The surface this antibody Fv covers is mostly helical, a stretch of small and hydrophobic side chains mixed with polar and charged ones, bordered by loops. It belongs to a YCII-related domain-containing protein from Boletales.

Target sequence: MSANSELSKFVVWAPDCTDEGALARRLAVRSSHLENANMLSKQGIVRTAGGVLTPDSADAAPSHRKFFGSCLIFEADSLEAVRQHVEEDVYYKTGVWDKEKLLILPILIATGLPPVVPS

Starting binder: VH: EVQLVQSGAEVKKPGSSVKVSCKASGGSFGISFISWVRQAPGQGLEWMGVILPINDYTNYAQKFQGRVTITADESTSTAYMELSSLRSEDTAVYYCARQVYSLDTYDYITYWGQGTLVTVSS VL: NFMLTQPHSVSESPGKTVTISCTRSSGSFRIAHAQWYQQRPGSAPTTVIYDNKKRPSGVPDRFSGSIDSSSNSASLTISGLKTEDEADYYCQSYDVETLVLVFGGGTKLTVL

Folding the sequences together gives this model.
């Protein structure tokens, strides 16, 4: 109930950690991460999301694509609500995302978002 | 389309080493986890370790730490497991197991090699 | 660091339904999903269930998987039992902190 707030959309920019084990952690827990993201998407909380790749991955074979991190658009009542979802994510908990570089920022959506698709 | 073909059976003496190969086809080799799992006669499945070929990340079960080395060669899509200081209780079938990304379901599915019998006897 | 506990054996008649349990001593199958493998005598294991409840292509729909948070368990259910289902069944998961894979001890299914 944010009757006096026009801001209900937030971007999460979540770079991955760069240590040797980070990619292994990401791949190992990915199914659990996607299950949670899909659940939140059906609830209208995650409006769109994706894995972010390095620039040289645009032309790379699948075996050579490198993850930079994740990017998500949330719809929520507050930044604190988004932060709680982020901190409950397995990528945050297992150290896939670099907690020191992670950003949660309000965003003004200029061109629309995909519709929420009920289950 | 995913296939894992392992090297043939081996008979080894105690104290020696064995190196088993696992050639993968189908799917993306570099981002597929390849685990080695053994099964002693009449026993269950025992995980030995894993490699992620793209960056050579390895993780070994504590029981095998110091005796097992897992490697991968991206150019031949082949993983290797070497077990040293063999003893009679290392007699087992050794499997490679590959977690492969499925383009149809966007999930990781495990596929198994045919197994390699290693017999350690004097 | 955790254990997966399965019954040593189960049996049931052809055409009936059997459920094989897999109890996790710590952690959660909601986060570290269960995999189920079938191993017939003399053969390599094959995946019958992954990610708790999904079937690979070619696995009959009479194989199903589920989890139960209250008992911290995963289950493999086989309906319409056939004699060809006689095999050892293993559950497997991983430790989210160490990424170590853990197998259950296996369950021998006898179809009488």
């Amino acid at each position: 109930m944010s009757a006096n707030s026009e801001l209900s959309k937030f971007v999460v920019w979540a770079p991955d950690c760069t240590d040797e084990g980070a990619l292994a952690r990401r791949l190992a827990v990915r199914s659990s991460h996607l299950e949670n993201a899909n659940m939140l998407s059906k609830q209208g909380i995650v409006r769109t999301a994706g894995g972010v790749l390095t620039p040289d991955s645009a032309d790379a074979a699948p075996s050579h694509r490198k993850f930079f991190g994740s990017c998500l658009i949330f719809e929520a009542d507050s930044l604190e609500a988004v932060r709680q979802h982020v901190e409950e994510d397995v990528y945050y908990k297992t150290g896939v995302w670099d907690k020191e570089k992670l950003l949660i920022l309000p965003i003004l959506i200029a061109t629309g978002l995909p519709p929420v698709v009920p289950s | 389309e995913v296939q894992l073909v392992q090297s043939g059976a081996e008979v080894k003496k105690p104290g020696s080493s064995v190196k088993v190969s696992c050639k993968a086809s189908g799917g993306s080799f570099g981002i597929s986890f390849i685990s080695w799992v053994r099964q002693a006669p009449g026993q269950g499945l025992e995980w030995m370790g894993v490699i992620l070929p793209i960056n050579d990340y390895t993780n070994y079960a504590q029981k095998f730490q110091g005796r097992v080395t897992i490697t991968a060669d991206e150019s031949t899509s082949t993983a290797y497991m070497e077990l040293s200081s063999l003893r009679s209780e290392d007699t087992a079938v050794y499997y490679c197991a590959r977690q492969v990304y499925s383009l149809d379901t966007y999930d990781y599915i495990t596929y198994w090699g045919q197994g390699t019998l290693v017999t350690v006897s004097s | 660091n955790f254990m997966l506990t399965q019954p040593h054996s189960v049996s049931e008649s052809p055409g009936k339904t059997v459920t094989i349990s897999c109890t996790r001593s710590s952690g959660s199958f909601r986060i570290a999903h269960a995999q189920w493998y079938q191993q017939r005598p003399g053969s390599a294991p094959t995946t019958v269930i992954y990610d708790n409840k999904k079937r690979p292509s070619g696995v009959p729909d009479r194989f199903s998987g589920s989890i139960d948070s209250s008992s911290n368990s995963a289950s493999l259910t086989i309906s319409g039992l056939k004699t060809e289902d006689e095999a050892d069944y293993y559950c497997q998961s991983y430790d989210v902190e160490t990424l170590v894979l853990v197998f259950g001890g296996g369950t021998k299914l006898t179809v009488l």

All structures and effects on binding below are a prediction model's presumably reasonable guesses, not measurements. Numbering is sequential along each chain, and each mutant is compared with the parent, the best design so far.

## Mutant 1

Q: Should heavy-chain Y101N + light-chain I31K be considered a gain-of-binding variant?

A: No, the predicted effect is neutral. Heavy-chain Y101 rests against target R30, whereas asparagine only grazes target L27. Light-chain K31 trades packing on target V90 for a backbone hydrogen bond to target S32, and sits near the like-charged target K93. New contacts from heavy-chain S102, L103 and D104 to target R30, F67 and R65 may offset these costs.

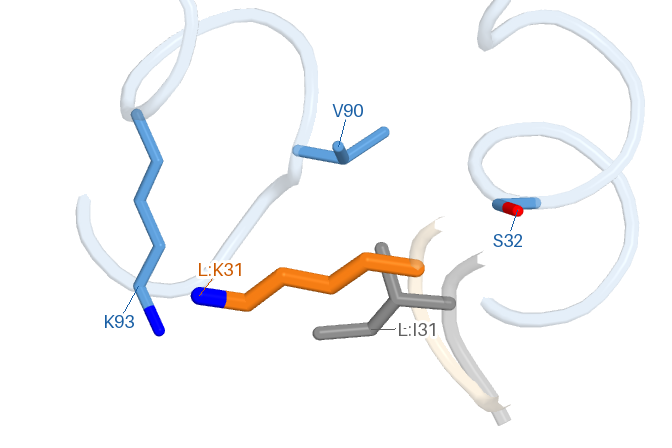
Light-chain I31K, with the old side chain gray, the new one orange, and target S32, V90 and K93 blue. In every panel, a dashed line is a polar contact in that particular model; the text follows the consensus of the predictions, so the two can differ.

## Mutant 2

Q: Suppose I introduce light-chain R30N. What happens to binding?

A: Predicted binding stays put. The arginine only brushes target S32 and E35, and the asparagine just S32, so there is probably little to lose. Light-chain H33 also stops packing against target S31, at no evident cost.

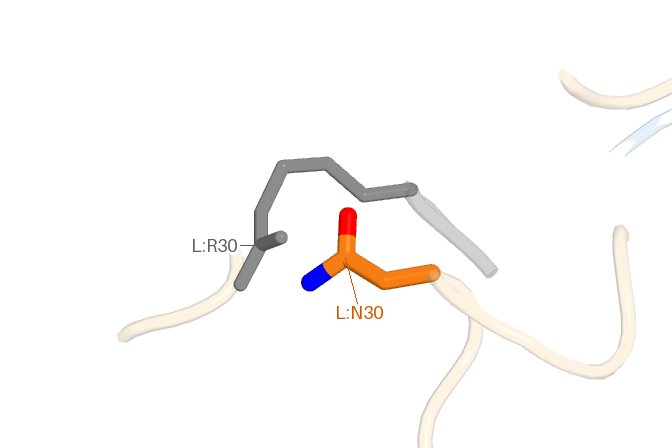
The light-chain R30N substitution.

## Mutant 3

Q: With heavy-chain N55R, does the binder become less sticky toward the target?

A: Yes, it is predicted to be far less sticky. In CDR-H2, the asparagine hydrogen-bonds to the backbone of target E20. The arginine cannot be placed reliably, so the cause is uncertain, though a long, charged side chain may fit poorly here.

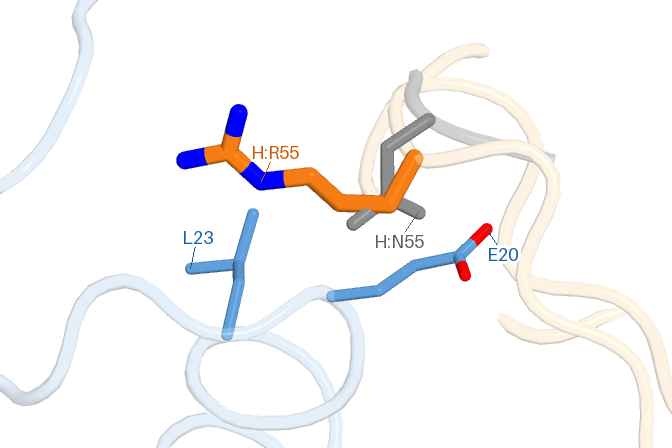
Heavy-chain N55R with target E20 and L23.

## Mutant 4

Q: Does light-chain Y94F count as a gain-of-binding variant?

A: Yes, it is predicted to gain binding, and it becomes the parent. Both rings lie against target A28 and V29, but phenylalanine lacks tyrosine's hydrogen bond to the A28 backbone. That bond may not repay the cost of stripping water from a hydroxyl on this nonpolar patch.

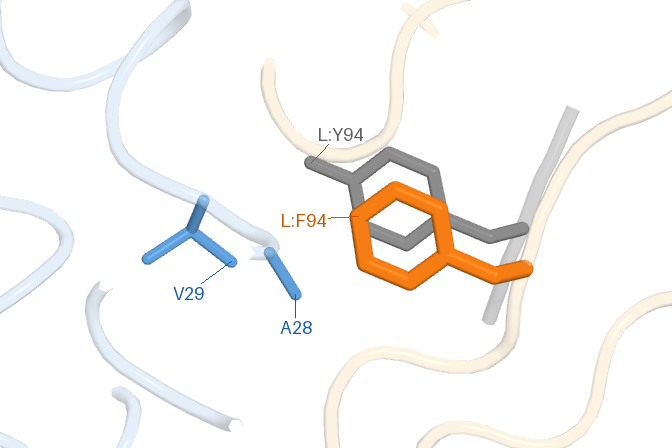
Light-chain Y94F with target A28 and V29.

## Mutant 5

Q: If I introduce heavy-chain I54V + Y108F, what happens to binding?

A: Modelled binding holds steady. Heavy-chain I54 packs against target H64 and K66, while the shorter valine merely skims target L23. Either ring at heavy-chain 108 meets target L27. Neither the loop packing nor the hydroxyl appears essential.

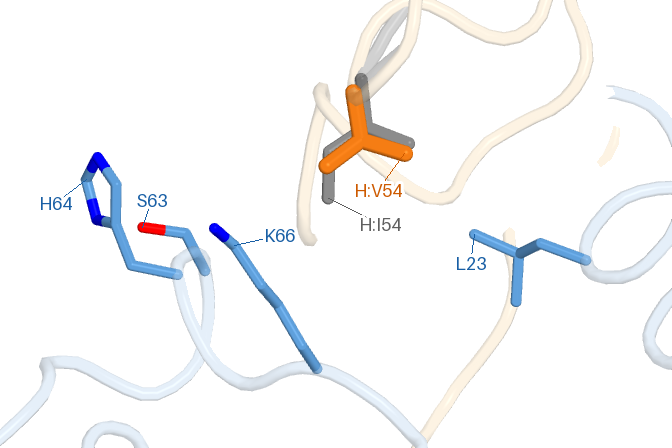
Heavy-chain I54V with target L23, S63, H64 and K66.

## Mutant 6

Q: Does heavy-chain Y106D + Y108D make the binder less sticky?

A: No, it is predicted to be stickier, and both substitutions carry forward. Heavy-chain 106 gives up packing and a backbone hydrogen bond with target R30 and settles against target L34. Heavy-chain 108 leaves target L27 and only grazes target S31.

Their neighbours pick up contacts: heavy-chain Y101 hydrogen-bonds to the backbone of target L27, and heavy-chain S102 and T105 form backbone hydrogen bonds with target R30. Removing bulky rings may let CDR-H3 seat better, but neither substitution can be credited alone.

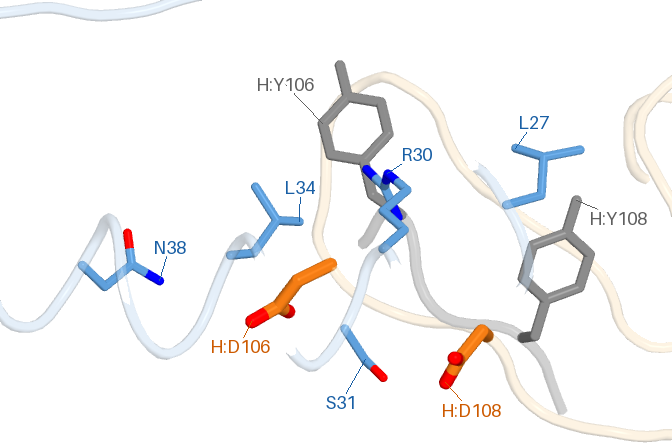
Heavy-chain Y106D + Y108D with target L27, R30, S31 and L34.

## Mutant 7

Q: Should light-chain F94Y be considered a gain-of-binding variant?

A: No, it is predicted to lose binding. The hydrogen bond to the backbone of target A28 returns, but packing against target V29 disappears. Phenylalanine thus outranks tyrosine with either version of CDR-H3, suggesting that this patch prefers a purely nonpolar ring.

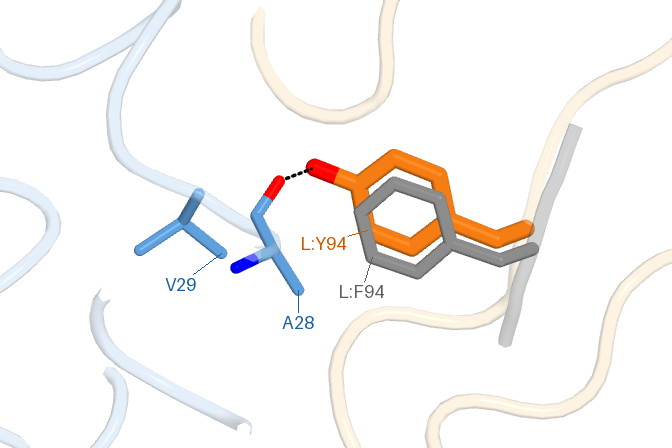
Light-chain F94Y with target A28 and V29.

## Mutant 8

Q: Suppose I introduce light-chain H33Q. How does binding respond?

A: Computed binding stays put. Glutamine keeps histidine's hydrogen bond and packing with target S31, loses target S32, and hydrogen-bonds to target E35. Light-chain K53 gains a salt bridge to that glutamate, and light-chain I31 and D51 pack against target V90 and S31. The additions bring no clear benefit, perhaps because water competes for the polar groups.

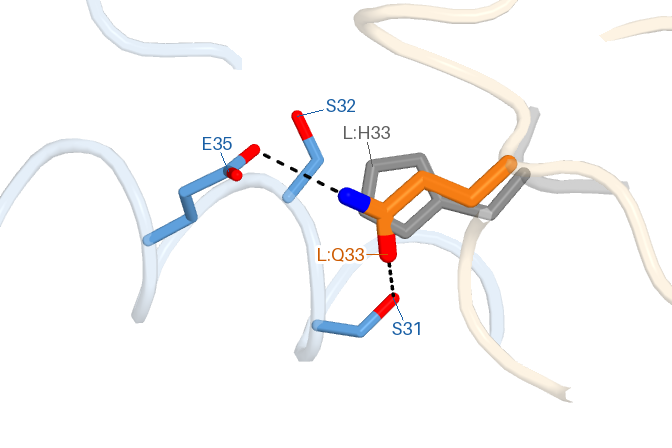
Light-chain H33Q with target S31, S32 and E35.

## Mutant 9

Q: With heavy-chain Y101F, does the binder become less sticky?

A: No, it is predicted to become stickier, and this mutant is the new parent. The ring stays on target L27 but loses its hydrogen bond to that residue's backbone. Heavy-chain I31 now also meets target L27, and light-chain D51 packs against target S31.

Dropping the hydroxyl may allow closer packing nearby. Asparagine here was neutral alongside another substitution in mutant 1, so the ring's value may depend on the surrounding loop.

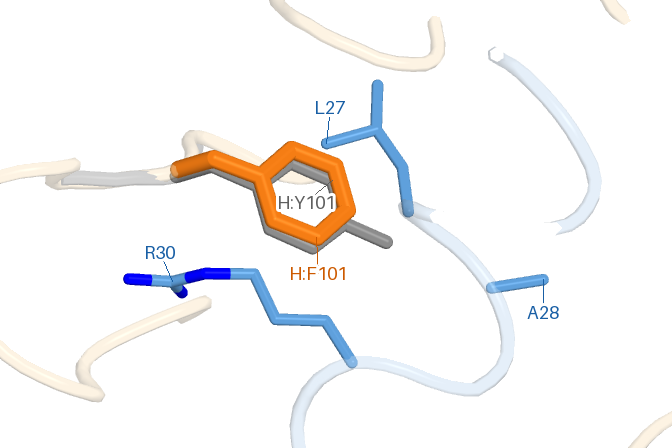
Heavy-chain Y101F with target L27, A28 and R30.

## Mutant 10

Q: Is heavy-chain I54T + light-chain F94N a gain-of-binding variant?

A: No, it is expected to lose binding. Heavy-chain 54 makes only glancing contacts before and after. Light-chain N94 hardly reaches target A28, where the ring covered both A28 and V29, although light-chain V96 now meets target V29. Losing the ring is the likelier cause, but the pairing leaves this unproven.

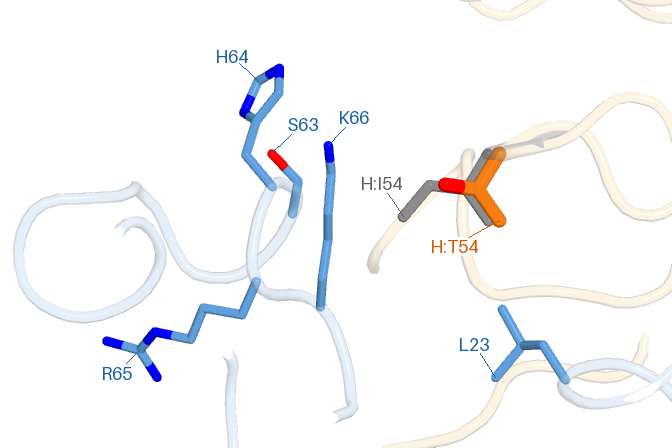
Heavy-chain I54T with target L23, S63, H64, R65 and K66.

## Mutant 11

Q: What happens to binding if I introduce light-chain K53H?

A: Predicted binding is about the same. Lysine and histidine both just brush target E35, which suggests that this CDR-L2 position contributes little.

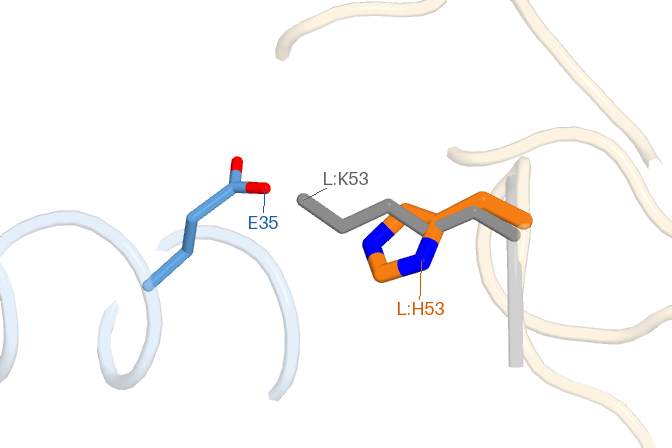
Light-chain K53H with target E35.

## Mutant 12

Q: Is the binder less sticky with heavy-chain L103W + light-chain V96Y?

A: No, it is modelled as about equally sticky. Heavy-chain 103 still lies against target F67, and light-chain 96 against target T94. The larger side chains find no new partners, which may be why their bulk adds nothing.

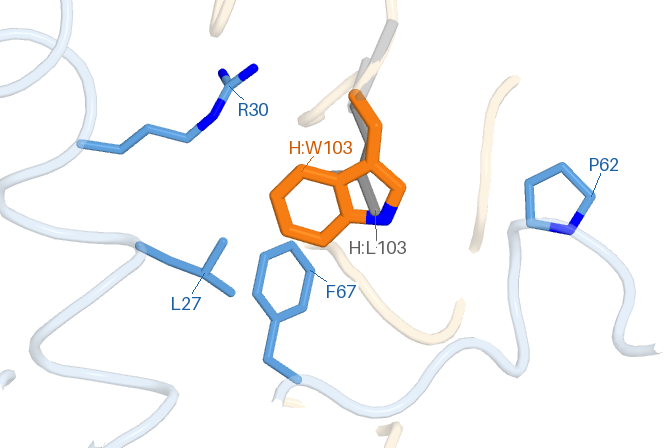
Heavy-chain L103W with target L27, R30, P62 and F67.

## Mutant 13

Q: Should light-chain I31Q be considered a gain-of-binding variant?

A: No, the computed effect is neutral. Glutamine rests on target V90 as isoleucine does, presumably through the nonpolar stem of its side chain.

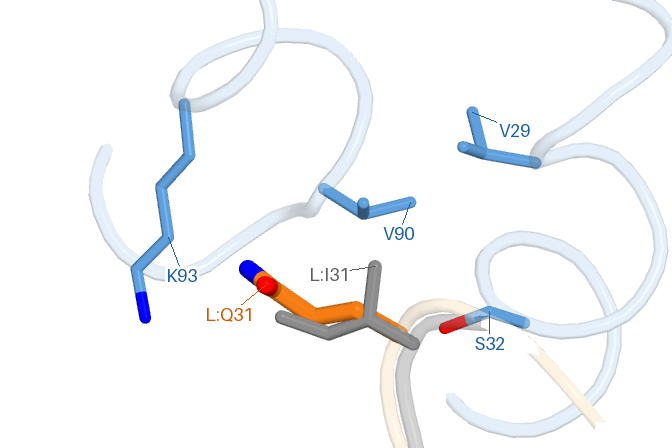
Light-chain I31Q with target V29, S32, V90 and K93.

## Mutant 14

Q: Suppose I introduce heavy-chain S102Q. What happens to binding?

A: Binding is expected to stay put. The backbone hydrogen bond to target R30 persists, and such a bond need not depend on the side chain.

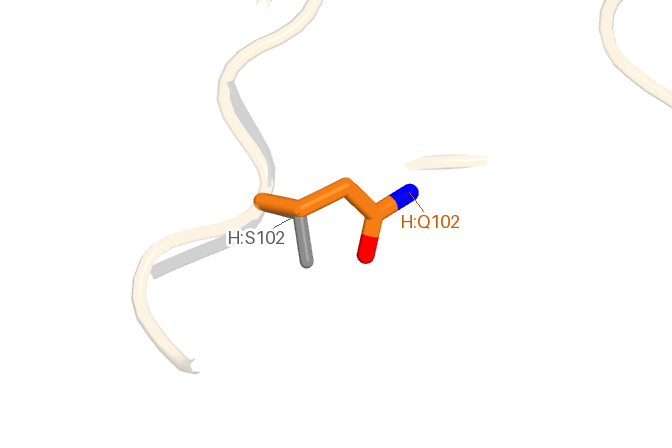
The heavy-chain S102Q substitution.

## Mutant 15

Q: With heavy-chain I31L + N55V, does the binder become less sticky?

A: No, it is predicted to be about as sticky. Leucine preserves the packing on target L27, while valine exchanges the hydrogen bond to the backbone of target E20 for nonpolar contact with target L23. That bond seems replaceable, so the large drop with heavy-chain N55R more likely reflects arginine's size or charge.

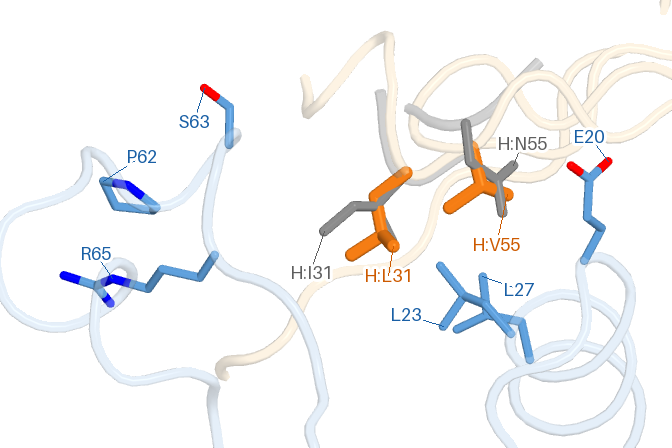
Heavy-chain I31L + N55V with target E20, L23 and L27.

## What the target favors

The best design overall is mutant 9, which carries heavy-chain Y101F + Y106D + Y108D and light-chain Y94F. It ranks far above the start, and its interface is predicted with confidence.

Final binder: VH: EVQLVQSGAEVKKPGSSVKVSCKASGGSFGISFISWVRQAPGQGLEWMGVILPINDYTNYAQKFQGRVTITADESTSTAYMELSSLRSEDTAVYYCARQVFSLDTDDDITYWGQGTLVTVSS VL: NFMLTQPHSVSESPGKTVTISCTRSSGSFRIAHAQWYQQRPGSAPTTVIYDNKKRPSGVPDRFSGSIDSSSNSASLTISGLKTEDEADYYCQSFDVETLVLVFGGGTKLTVL

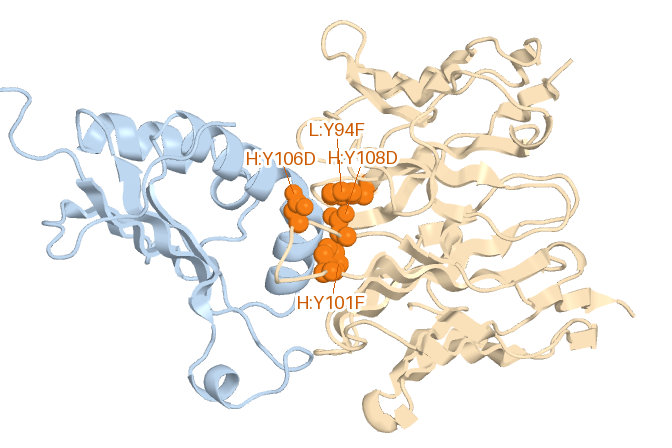
The final complex, with the target pale blue, the binder pale orange, and side chains that differ from the start as orange spheres.

The predictions favor nonpolar cover over the target helix from L23 to V29. Heavy-chain I31, F33, L52 and F101 surround target L27, heavy-chain Y57 and light-chain L99 meet target A24, and light-chain F94 covers target A28 and V29. At heavy-chain 101 and light-chain 94, phenylalanine is preferred to tyrosine despite the lost hydrogen bond.

Farther along, the modelled interface turns polar. Light-chain H33 and D51 hydrogen-bond to target S31, and heavy-chain S102 and T105 make backbone hydrogen bonds with target R30. Aspartates at heavy-chain 106 and 108 are favored as a pair over tyrosines.

Heavy-chain 102 and 103 and light-chain 30, 31, 33, 53 and 96 tolerate the substitutions tried, with no predicted gain. The predictions argue against arginine at heavy-chain 55, against restoring either ring hydroxyl at heavy-chain 101 or light-chain 94, and probably against a small polar side chain at light-chain 94.